# One nanobody, one mRNA interferase: which mutations help?

## What is the target, and where does the binder sit?

The target is an mRNA interferase from a Gammaproteobacteria bacterium; enzymes of this family cut messenger RNA. The sequence shown may be one domain of it. The binder is a nanobody, a single antibody domain that reaches its target mainly through three loops, CDR1 to CDR3. Both chains are numbered sequentially from their first residue.

Target sequence: MVENAISQQLDYGGIYLVRFDPAKGAEVGKQRPAIVLQSSSMLKAGVPTVLVCPLTSQMRPELEIIRVEIPSRDSLAQCSYAMVEHIRSISVRRITHRKLAQISQTEHSQLRDKVLIVMGFDV

Starting nanobody: QVKLEESGGGLVQAGGSLRLSCAASGSTSGINLMGWFRQAPGKEREFVADINIGNGKTYYADSVKGRFTIYRDNYKNTVYLQMNSLKPEDTAVYYCNAWDAKTWALYWGQGTQVTVSS

Computed backbone of the complex, before any changes:
């Protein structure tokens, strides 16, 4: 399965370009960086869809408590913010490029904490 | 808008060499990643190589490491792919792409055909 092969090449916590919006007309749409948050065991098993957390370059102070800052690194050229409330499942076919960057262990812990807050868990 | 123009494709014997060029024009100041993908008939498009415009770091697919070299001409907004030791399995349409890290726009060229005869 083509989707299984794509999934098996993905890394948990890897940052990839993802096409969220459908392409219109002759122009290819934007490719937004997003963090893969699908467990490594599921990725290795091969799955057609994966959970991702999209990034934004725009800081919104009113949302800071549920954002995780991802400083620039590797092929991620500018400081970005993980939008935890926008975590969603996407087809692995929406990922076309190699891994741009990887989240740190600290950033992973921050993401976990923000997910718990957004989902209404006491922390 | 950014426009990408590929050139340098053609027919070449196995073992030969070609150099592909991709010239970017328009609003290019935010472009930080440029590179090449290829697609053979009946196959999925695959990554070949890219270069980080800011720091010059290059990345290659395993199938082309040691044979292909990507580099940039800083004065011309042009990226080159030097393809040596070409094999029939390198036959494909080669597409240039560019990603603008500020706007997140992704641009593709029209493609250039590379045909490697045995």
């Amino acid at each position: 399965m083509v989707e299984n092969a794509i999934s098996q090449q993905l890394d948990y916590g890897g940052i990839y370009l993802v096409r969220f919006d459908p392409a219109k007309g002759a122009e290819v749409g934007k490719q937004r960086p997003a963090i893969v948050l699908q467990s490594s065991s599921m990725l290795k098993a091969g799955v057609p869809t994966v959970l991702v957390c999209p990034l934004t370059s725009q800081m919104r102070p009113e949302l800071e408590i549920i954002r995780v800052e991802i400083p620039s690194r590797d092929s991620l050229a500018q400081c970005s913010y993980a939008m935890v409330e926008h975590i969603r499942s996407i087809s692995v076919r929406r990922i076309t490029h190699r891994k741009l960057a990887q989240i740190s262990q600290t950033e992973h812990s921050q993401l976990r904490d923000k997910v718990l807050i957004v989902m209404g868990f006491d922390v | 808008q950014v426009k990408l123009e590929e050139s340098g494709g053609g027919l070449v014997q196995a073992g030969g060499s070609l150099r592909l060029s991709c010239a970017a024009s328009g609003s290019t100041s935010g472009i930080n990643l440029m590179g090449w993908f290829r697609q053979a008939p009946g196959k999925e498009r695959e990554f070949v190589a890219d270069i980080n415009i800011g720091n010059g770091k290059t990345y290659y697919a395993d199938s082309v490491k040691g044979r292909f070299t990507i580099y940039r001409d800083n004065y011309k907004n042009t990226v080159y792919l030097q393809m040596n030791s070409l094999k029939p399995e390198d036959t494909a349409v080669y597409y240039c792409n560019a990603w603008d890290a500020k706007t997140w726009a992704l641009y593709w060229g029209q493609g250039t055909q590379v045909t490697v005869s045995s």

The site mixes several surfaces. Target residues L17, P33, L55 and L100 lie on strands and offer a greasy patch. R32, R93 and R98 bring positive charge, while the loops supply polar groups such as Q31, S75, Q78 and H97.

In the starting design, binder D50 (CDR2) forms a salt bridge with target R98, and framework E44 forms one with R93. In CDR3, W99 sits against L17, P33 and L100, while W104 covers R32, P33 and L55 to S57.

Everything here about structure or binding comes out of a prediction model, not a laboratory experiment. Each variant below starts from the best design so far and is compared with it.

## Y59F, K102D and L106I

What happens when CDR2 gives up a hydroxyl (Y59F) while CDR3 takes a negative charge (K102D) and a reshaped greasy side chain (L106I)?

Result: The combined variant is predicted to be very harmful, so the starting design stays the best. Y59 had rested on target R98, L106 on Q31 and H97, and K102 only grazed Q78. The model gives no reliable placement for the replacements, so the contacts cannot say which mutation is to blame.

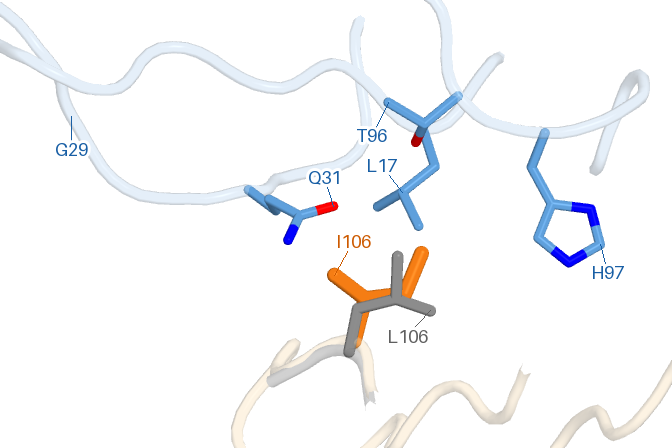
Close-up of L106I, with the old side chain in gray, the new one in orange and target residues L17, G29, Q31, T96 and H97 in blue. Here and below, any dashes link polar atoms that lie close in one sampled model; the discussion ignores those that don't recur across predictions.

## D50S, N52D and L106Y

Can CDR2 swap its charge from position 50 to position 52 (D50S, N52D) while CDR3 takes a bulkier aromatic ring (L106Y)?

Result: Predicted affinity falls sharply, and the starting design is kept. D50 had paired with R98, N52 had lightly touched D74 and S75, and L106 had lain against Q31 and H97. Losing the charge opposite R98 may matter, but three mutations came together and no trustworthy pose separates them.

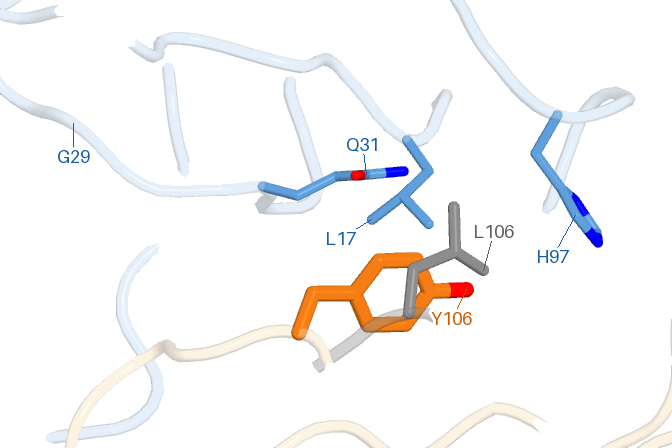
Close-up of L106Y near target residues L17, G29, Q31 and H97.

## D50W

What if D50, in CDR2, becomes a large, neutral tryptophan?

Result: On its own, this mutation comes out far behind in the prediction, and the best design is unchanged. D50 had made a salt bridge with target R98. Tryptophan has no negative charge to offer that arginine, which probably explains the drop, though the variant's own contacts cannot be read with confidence.

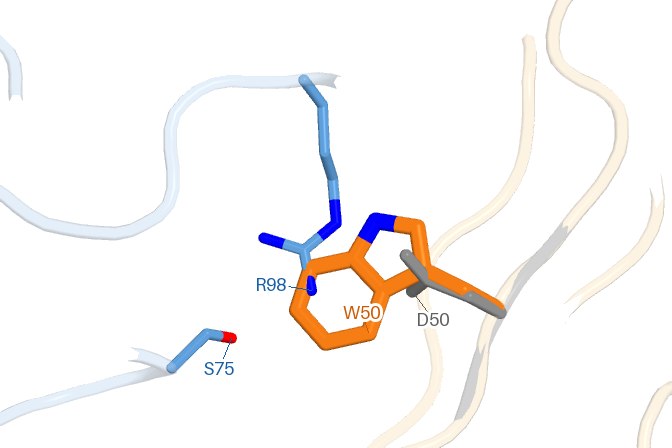
Close-up of D50W, laid onto the earlier design's pose, with target residues S75 and R98.

## N32P and N52F

How does the site take a proline in CDR1 (N32P) together with a phenylalanine in CDR2 (N52F)?

Result: Computed binding goes down plainly, and neither mutation is carried forward. N32 had sat against A77, and N52 had made slight contact with D74 and S75. Both replacements remove a polar side chain, which may suit this polar edge poorly, but the two effects cannot be separated.

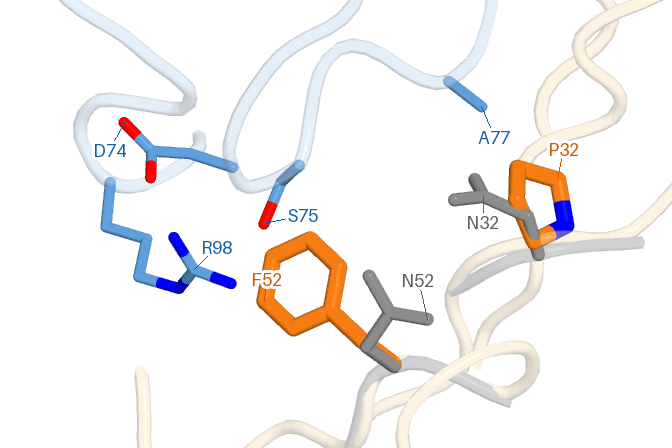
Close-up of N52F and N32P, laid onto the earlier design's pose, with target residues D74, S75, A77 and R98.

## W104F

Can W104, in CDR3, shrink to a smaller aromatic ring?

Result: The mutation is predicted to be harmless, with about the same outcome, so the best design keeps its tryptophan. W104 had covered R32, P33, L55, T56 and S57. F104 keeps R32, P33 and the backbone-to-backbone hydrogen bond with Q31, but loses the other three. Keeping an aromatic ring may be enough here.

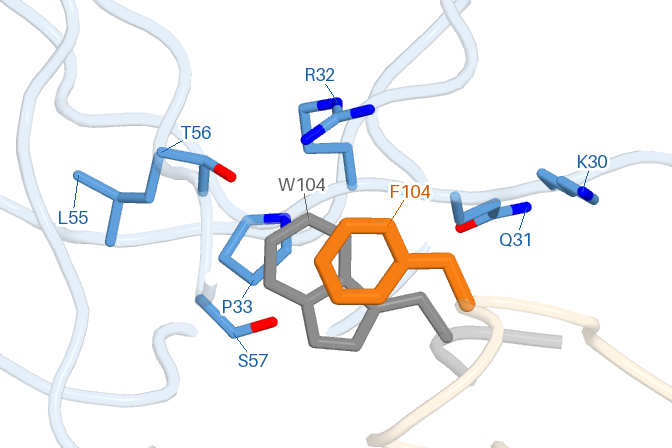
Close-up of W104F with target residues K30, Q31, R32, P33, L55, T56 and S57.

## Y59Q and W99R

What follows when CDR2 trades an aromatic ring for an amide (Y59Q) and CDR3 trades one for a positive charge (W99R)?

Result: This pair is predicted to be very harmful, and the best design stands. Y59 had lain on R98. W99 had filled the space beside L17, P33 and L100, and its side chain had hydrogen-bonded to the backbone of Q31. A charged arginine is a likely misfit among those greasy residues, but the role of Y59Q remains open.

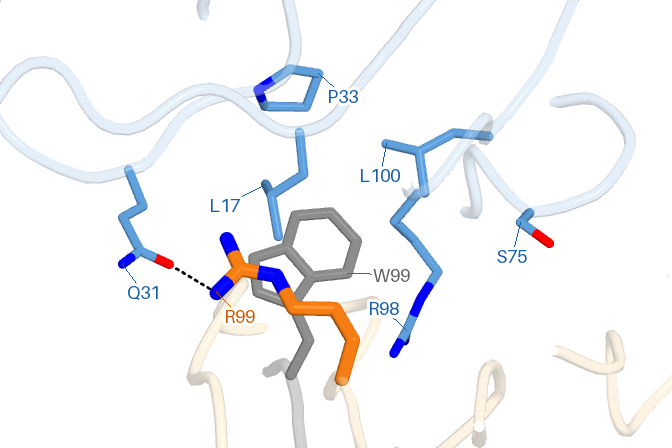
Close-up of W99R with target residues L17, Q31, P33, S75, R98 and L100.

## T28I, A105L and L106I

Does more greasy surface help, with T28I in CDR1 and A105L and L106I side by side in CDR3?

Result: The combined variant comes out ahead in the prediction, and all three mutations enter the best design so far. A105 had hardly met K30, whereas L105 lies against it. I106 keeps Q31, gives up H97 and gains a backbone-to-backbone hydrogen bond with G29. The fuller CDR3 contact may help, while residue 28 has no steady contact before or after. The credit cannot be divided.

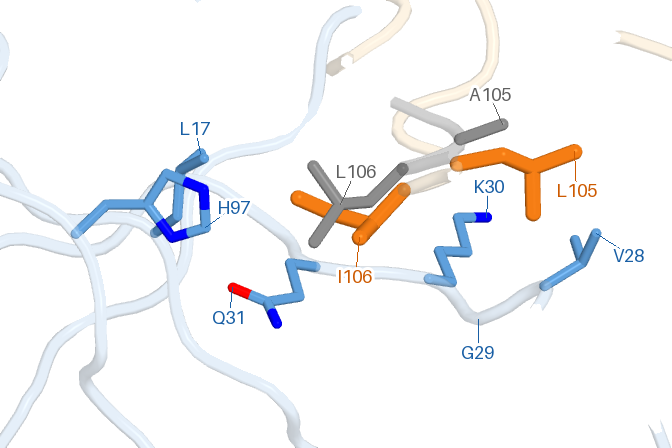
Close-up of L106I and A105L with target residues L17, V28, G29, K30, Q31 and H97.

## N32V, Y59R and L105V

Can all three loops change at once, with N32V in CDR1, Y59R in CDR2 and L105V in CDR3?

Result: Predicted affinity drops steeply, and the best design is unchanged. V32 still touches S75 but loses the side-chain hydrogen bond to its backbone, as well as the contact with A77. R59 leaves R98, bonds to the backbone of H97 and lies against K99, while V105 still meets K30. Elsewhere, the hydrogen bond from N97 to H97 disappears. Placing R59 beside another positive charge may hurt, but no single mutation is isolated.

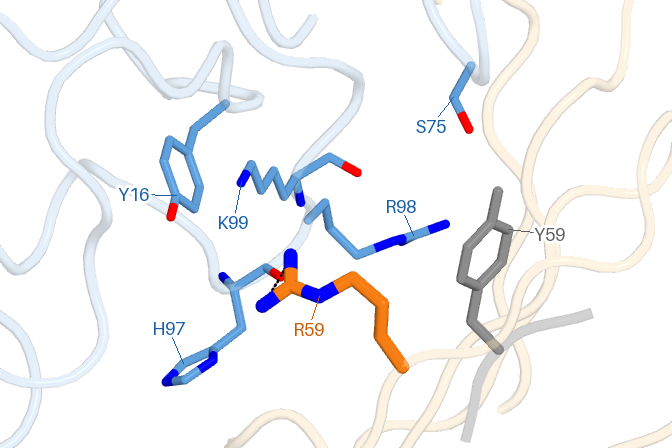
Close-up of Y59R with target residues Y16, S75, H97, R98 and K99.

## W99E

What does a lone negative charge do in place of W99, in CDR3?

Result: It is predicted to be very harmful, and W99 remains. The tryptophan had sat against L17, P33 and L100 and hydrogen-bonded to the backbone of Q31. Glutamate is smaller and charged, probably a poor match for greasy neighbors. The model offers no dependable pose for it.

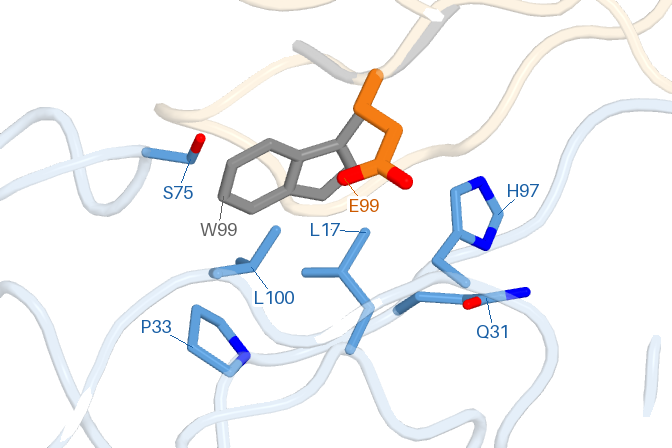
Close-up of W99E, laid onto the earlier design's pose, with target residues L17, Q31, P33, S75, H97 and L100.

## N52D

What if N52, in CDR2, swaps its amide for a negative charge at nearly the same size?

Result: Computed binding goes up, and D52 joins the best design so far. The N52 side chain had hydrogen-bonded to the backbone of D74; D52 bonds to S75 instead. Aspartate is a good hydrogen-bonding partner for a serine, which may be the benefit. W104 also regains contact with S57, while E44 loses V2.

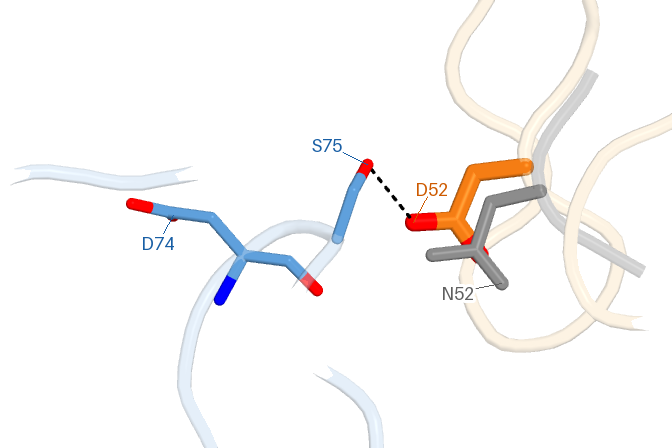
Close-up of N52D with target residues D74 and S75.

## D52Y

Can the same CDR2 position hold a large aromatic ring?

Result: No; the prediction puts this variant far behind, and D52 stays. D52 had hydrogen-bonded to S75. Tyrosine is much bulkier and lacks the charge, so either difference could be responsible. Its pose is too uncertain to tell.

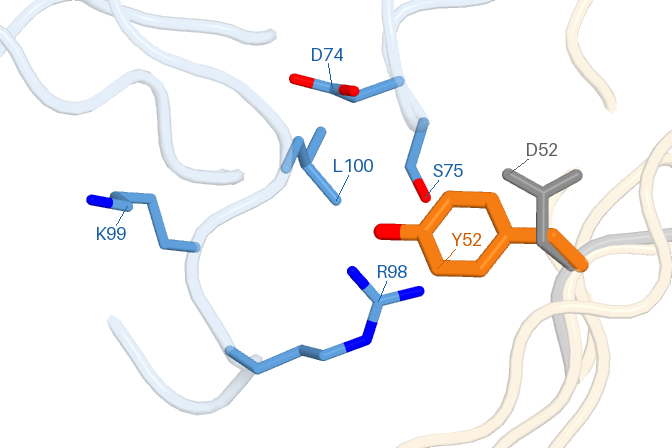
Close-up of D52Y, laid onto the earlier design's pose, with target residues D74, S75, R98, K99 and L100.

## D52N, Y59F and W104I

What if CDR2 loses a charge (D52N) and a hydroxyl (Y59F) while CDR3 loses an aromatic ring (W104I)?

Result: Together these are predicted to be very harmful, and none is kept. D52 had bonded to S75, Y59 had rested on R98, and W104 had covered R32, P33 and L55 to S57. Isoleucine is greasy but not aromatic, a possible weakness at 104. With no clear pose, the blame stays shared.

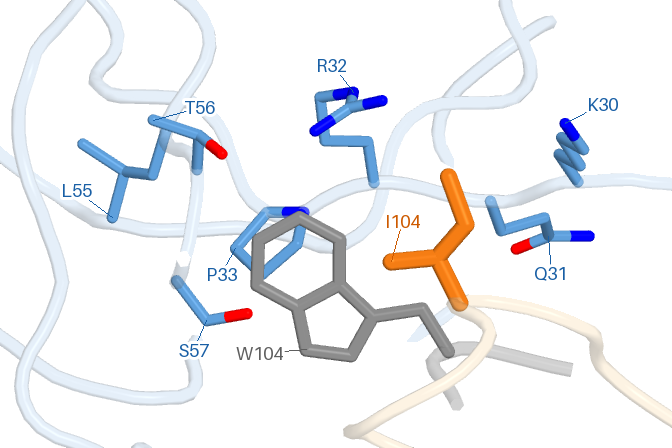
Close-up of W104I with target residues K30, Q31, R32, P33, L55, T56 and S57.

## N55R

Does a long, positive side chain at N55, in CDR2, find a use near the target's D74?

Result: The prediction shows essentially no change, so N55 stays. N55 had only brushed D74, and R55 lies more firmly against it. Opposite charges should attract, yet the added contact brings no predicted gain, and the contacts do not show why.

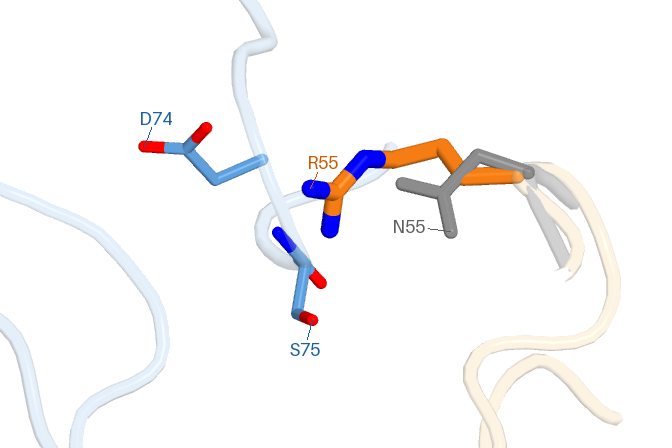
Close-up of N55R with target residues D74 and S75.

## D50S

Can D50 become a small, polar serine when nothing else changes?

Result: Computed binding falls steeply, and D50 is retained. The aspartate had both touched R98 and formed a salt bridge with it. Serine is polar but uncharged, so the missing charge is the likely cause, even without a confident pose.

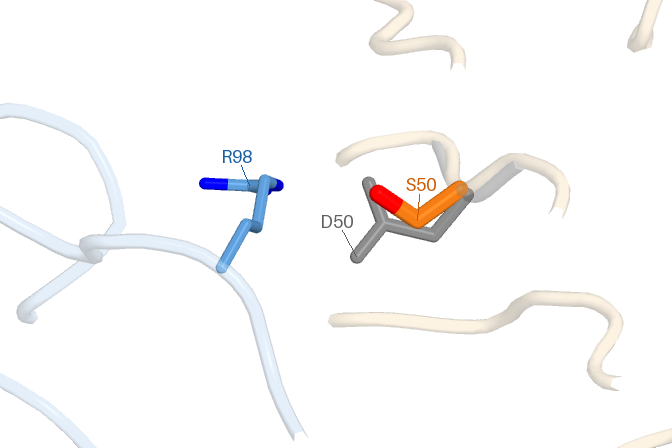
Close-up of D50S, laid onto the earlier design's pose, with target residue R98.

## D50V

And if D50 becomes a greasy valine?

Result: This too is predicted to be very harmful, leaving the best design as it was. The contact and salt bridge with R98 were again at stake, and valine cannot supply a charge. The model does not settle on a pose for it.

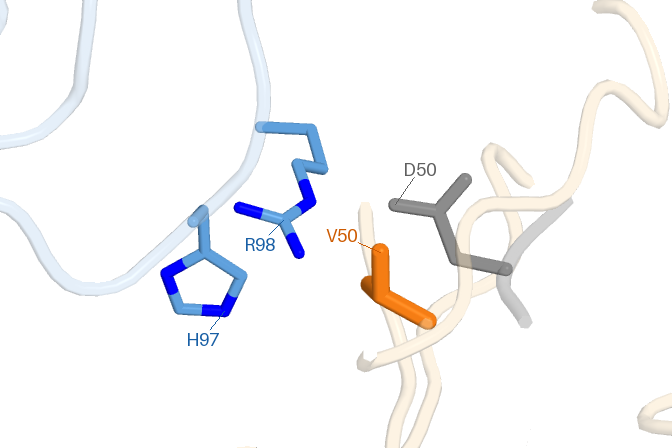
Close-up of D50V with target residues H97 and R98.

## Y59G and A101G

What happens when two loops are pared down to glycine, at Y59 in CDR2 and A101 in CDR3?

Result: The pair is predicted to be helpful, and both glycines enter the best design so far. Y59 had lain on R98, and G59 scarcely reaches it. G101 keeps the hydrogen bond from its backbone to Q78. Meanwhile the N55 side chain gains a hydrogen bond to the backbone of D74, and the K57 backbone gains one to R98. Less bulk may allow these new bonds, but the two mutations are not separated.

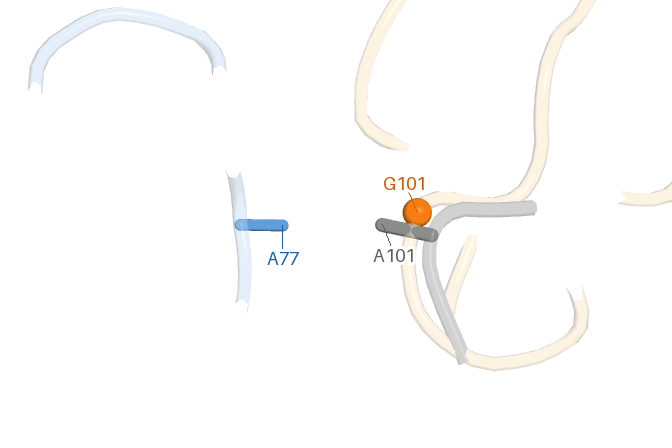
Close-up of A101G with target residue A77.

## W104Q

Can a polar, non-aromatic side chain stand in for W104, in CDR3?

Result: This variant comes out plainly behind in the prediction, and W104 stays. The tryptophan had spanned K30, R32, P33 and L55 to S57; Q104 keeps R32 and the backbone-to-backbone bond with Q31. L105 gains V28, but W99 loses L100 and K102 loses its backbone bond to Q78. Glutamine probably covers this surface too poorly.

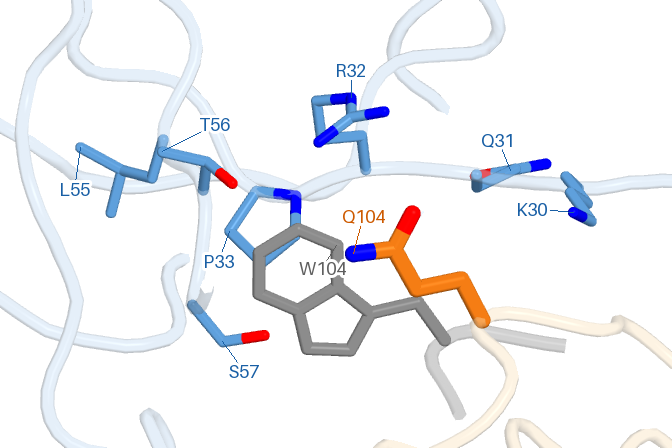
Close-up of W104Q with target residues K30, Q31, R32, P33, L55, T56 and S57.

## L33S

Does L33, in CDR1, need to be greasy?

Result: Swapping it for serine is predicted to be very harmful, so L33 is kept. It had made only faint contact with S75, R98 and L100, too little to explain so large a fall. Without a firm pose, the cause stays open.

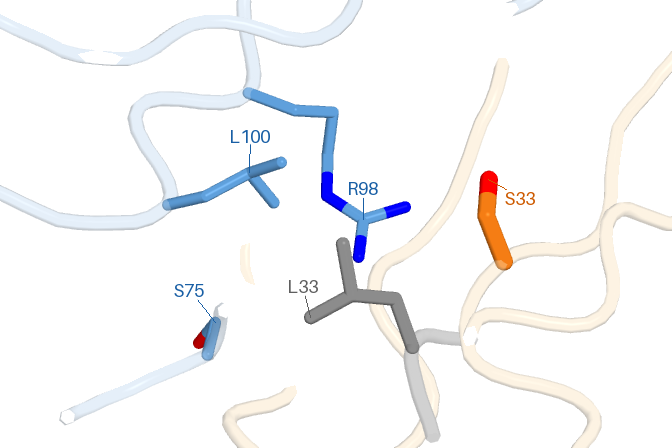
Close-up of L33S with target residues S75, R98 and L100.

## Which design ends up ahead?

The overall best is the variant that brought in Y59G and A101G, which also carries T28I, N52D, A105L and L106I. It is predicted to be far better than the starting design, with a confident modelled interface.

Final nanobody: QVKLEESGGGLVQAGGSLRLSCAASGSISGINLMGWFRQAPGKEREFVADIDIGNGKTGYADSVKGRFTIYRDNYKNTVYLQMNSLKPEDTAVYYCNAWDGKTWLIYWGQGTQVTVSS

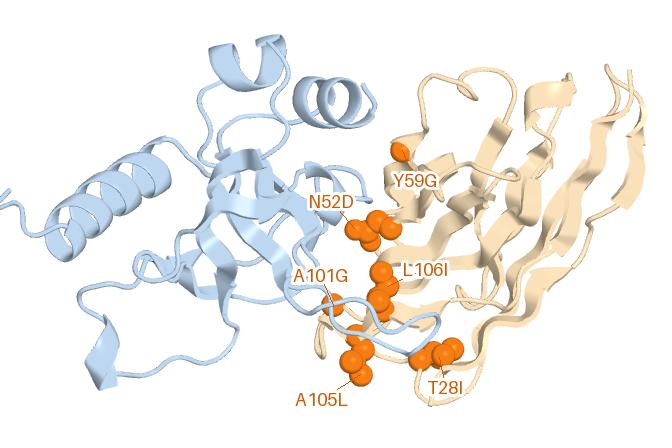
The whole final complex, with the target in pale blue, the binder in pale orange and the side chains that differ from the start as orange spheres.

## What does this target want from a binder?

The predictions favor a negative charge at binder position 50, facing target R98: serine, valine and tryptophan each fail there alone. They favor a compact, negative side chain at 52, near S75, and disfavor a bulky tyrosine.

At 99, they favor a large aromatic residue against L17, P33 and L100. Glutamate fails there alone, and arginine fails alongside another mutation. At 104, an aromatic ring suits the surface from K30 to S57: phenylalanine matches tryptophan, while glutamine loses ground.

Other lessons are less certain. Leucine at 105 and isoleucine at 106 succeed together with T28I, though L106I also appears in a failed combination. Glycine at 59 and 101 works as a pair, so bulk at 59 seems dispensable. L33 is best left alone, for reasons the contacts do not reveal. The salt bridge between E44 and R93 persists in the final design but is never tested.

Above all, the predictions advise against removing the charge opposite R98 or placing a charge in the greasy pocket around L17.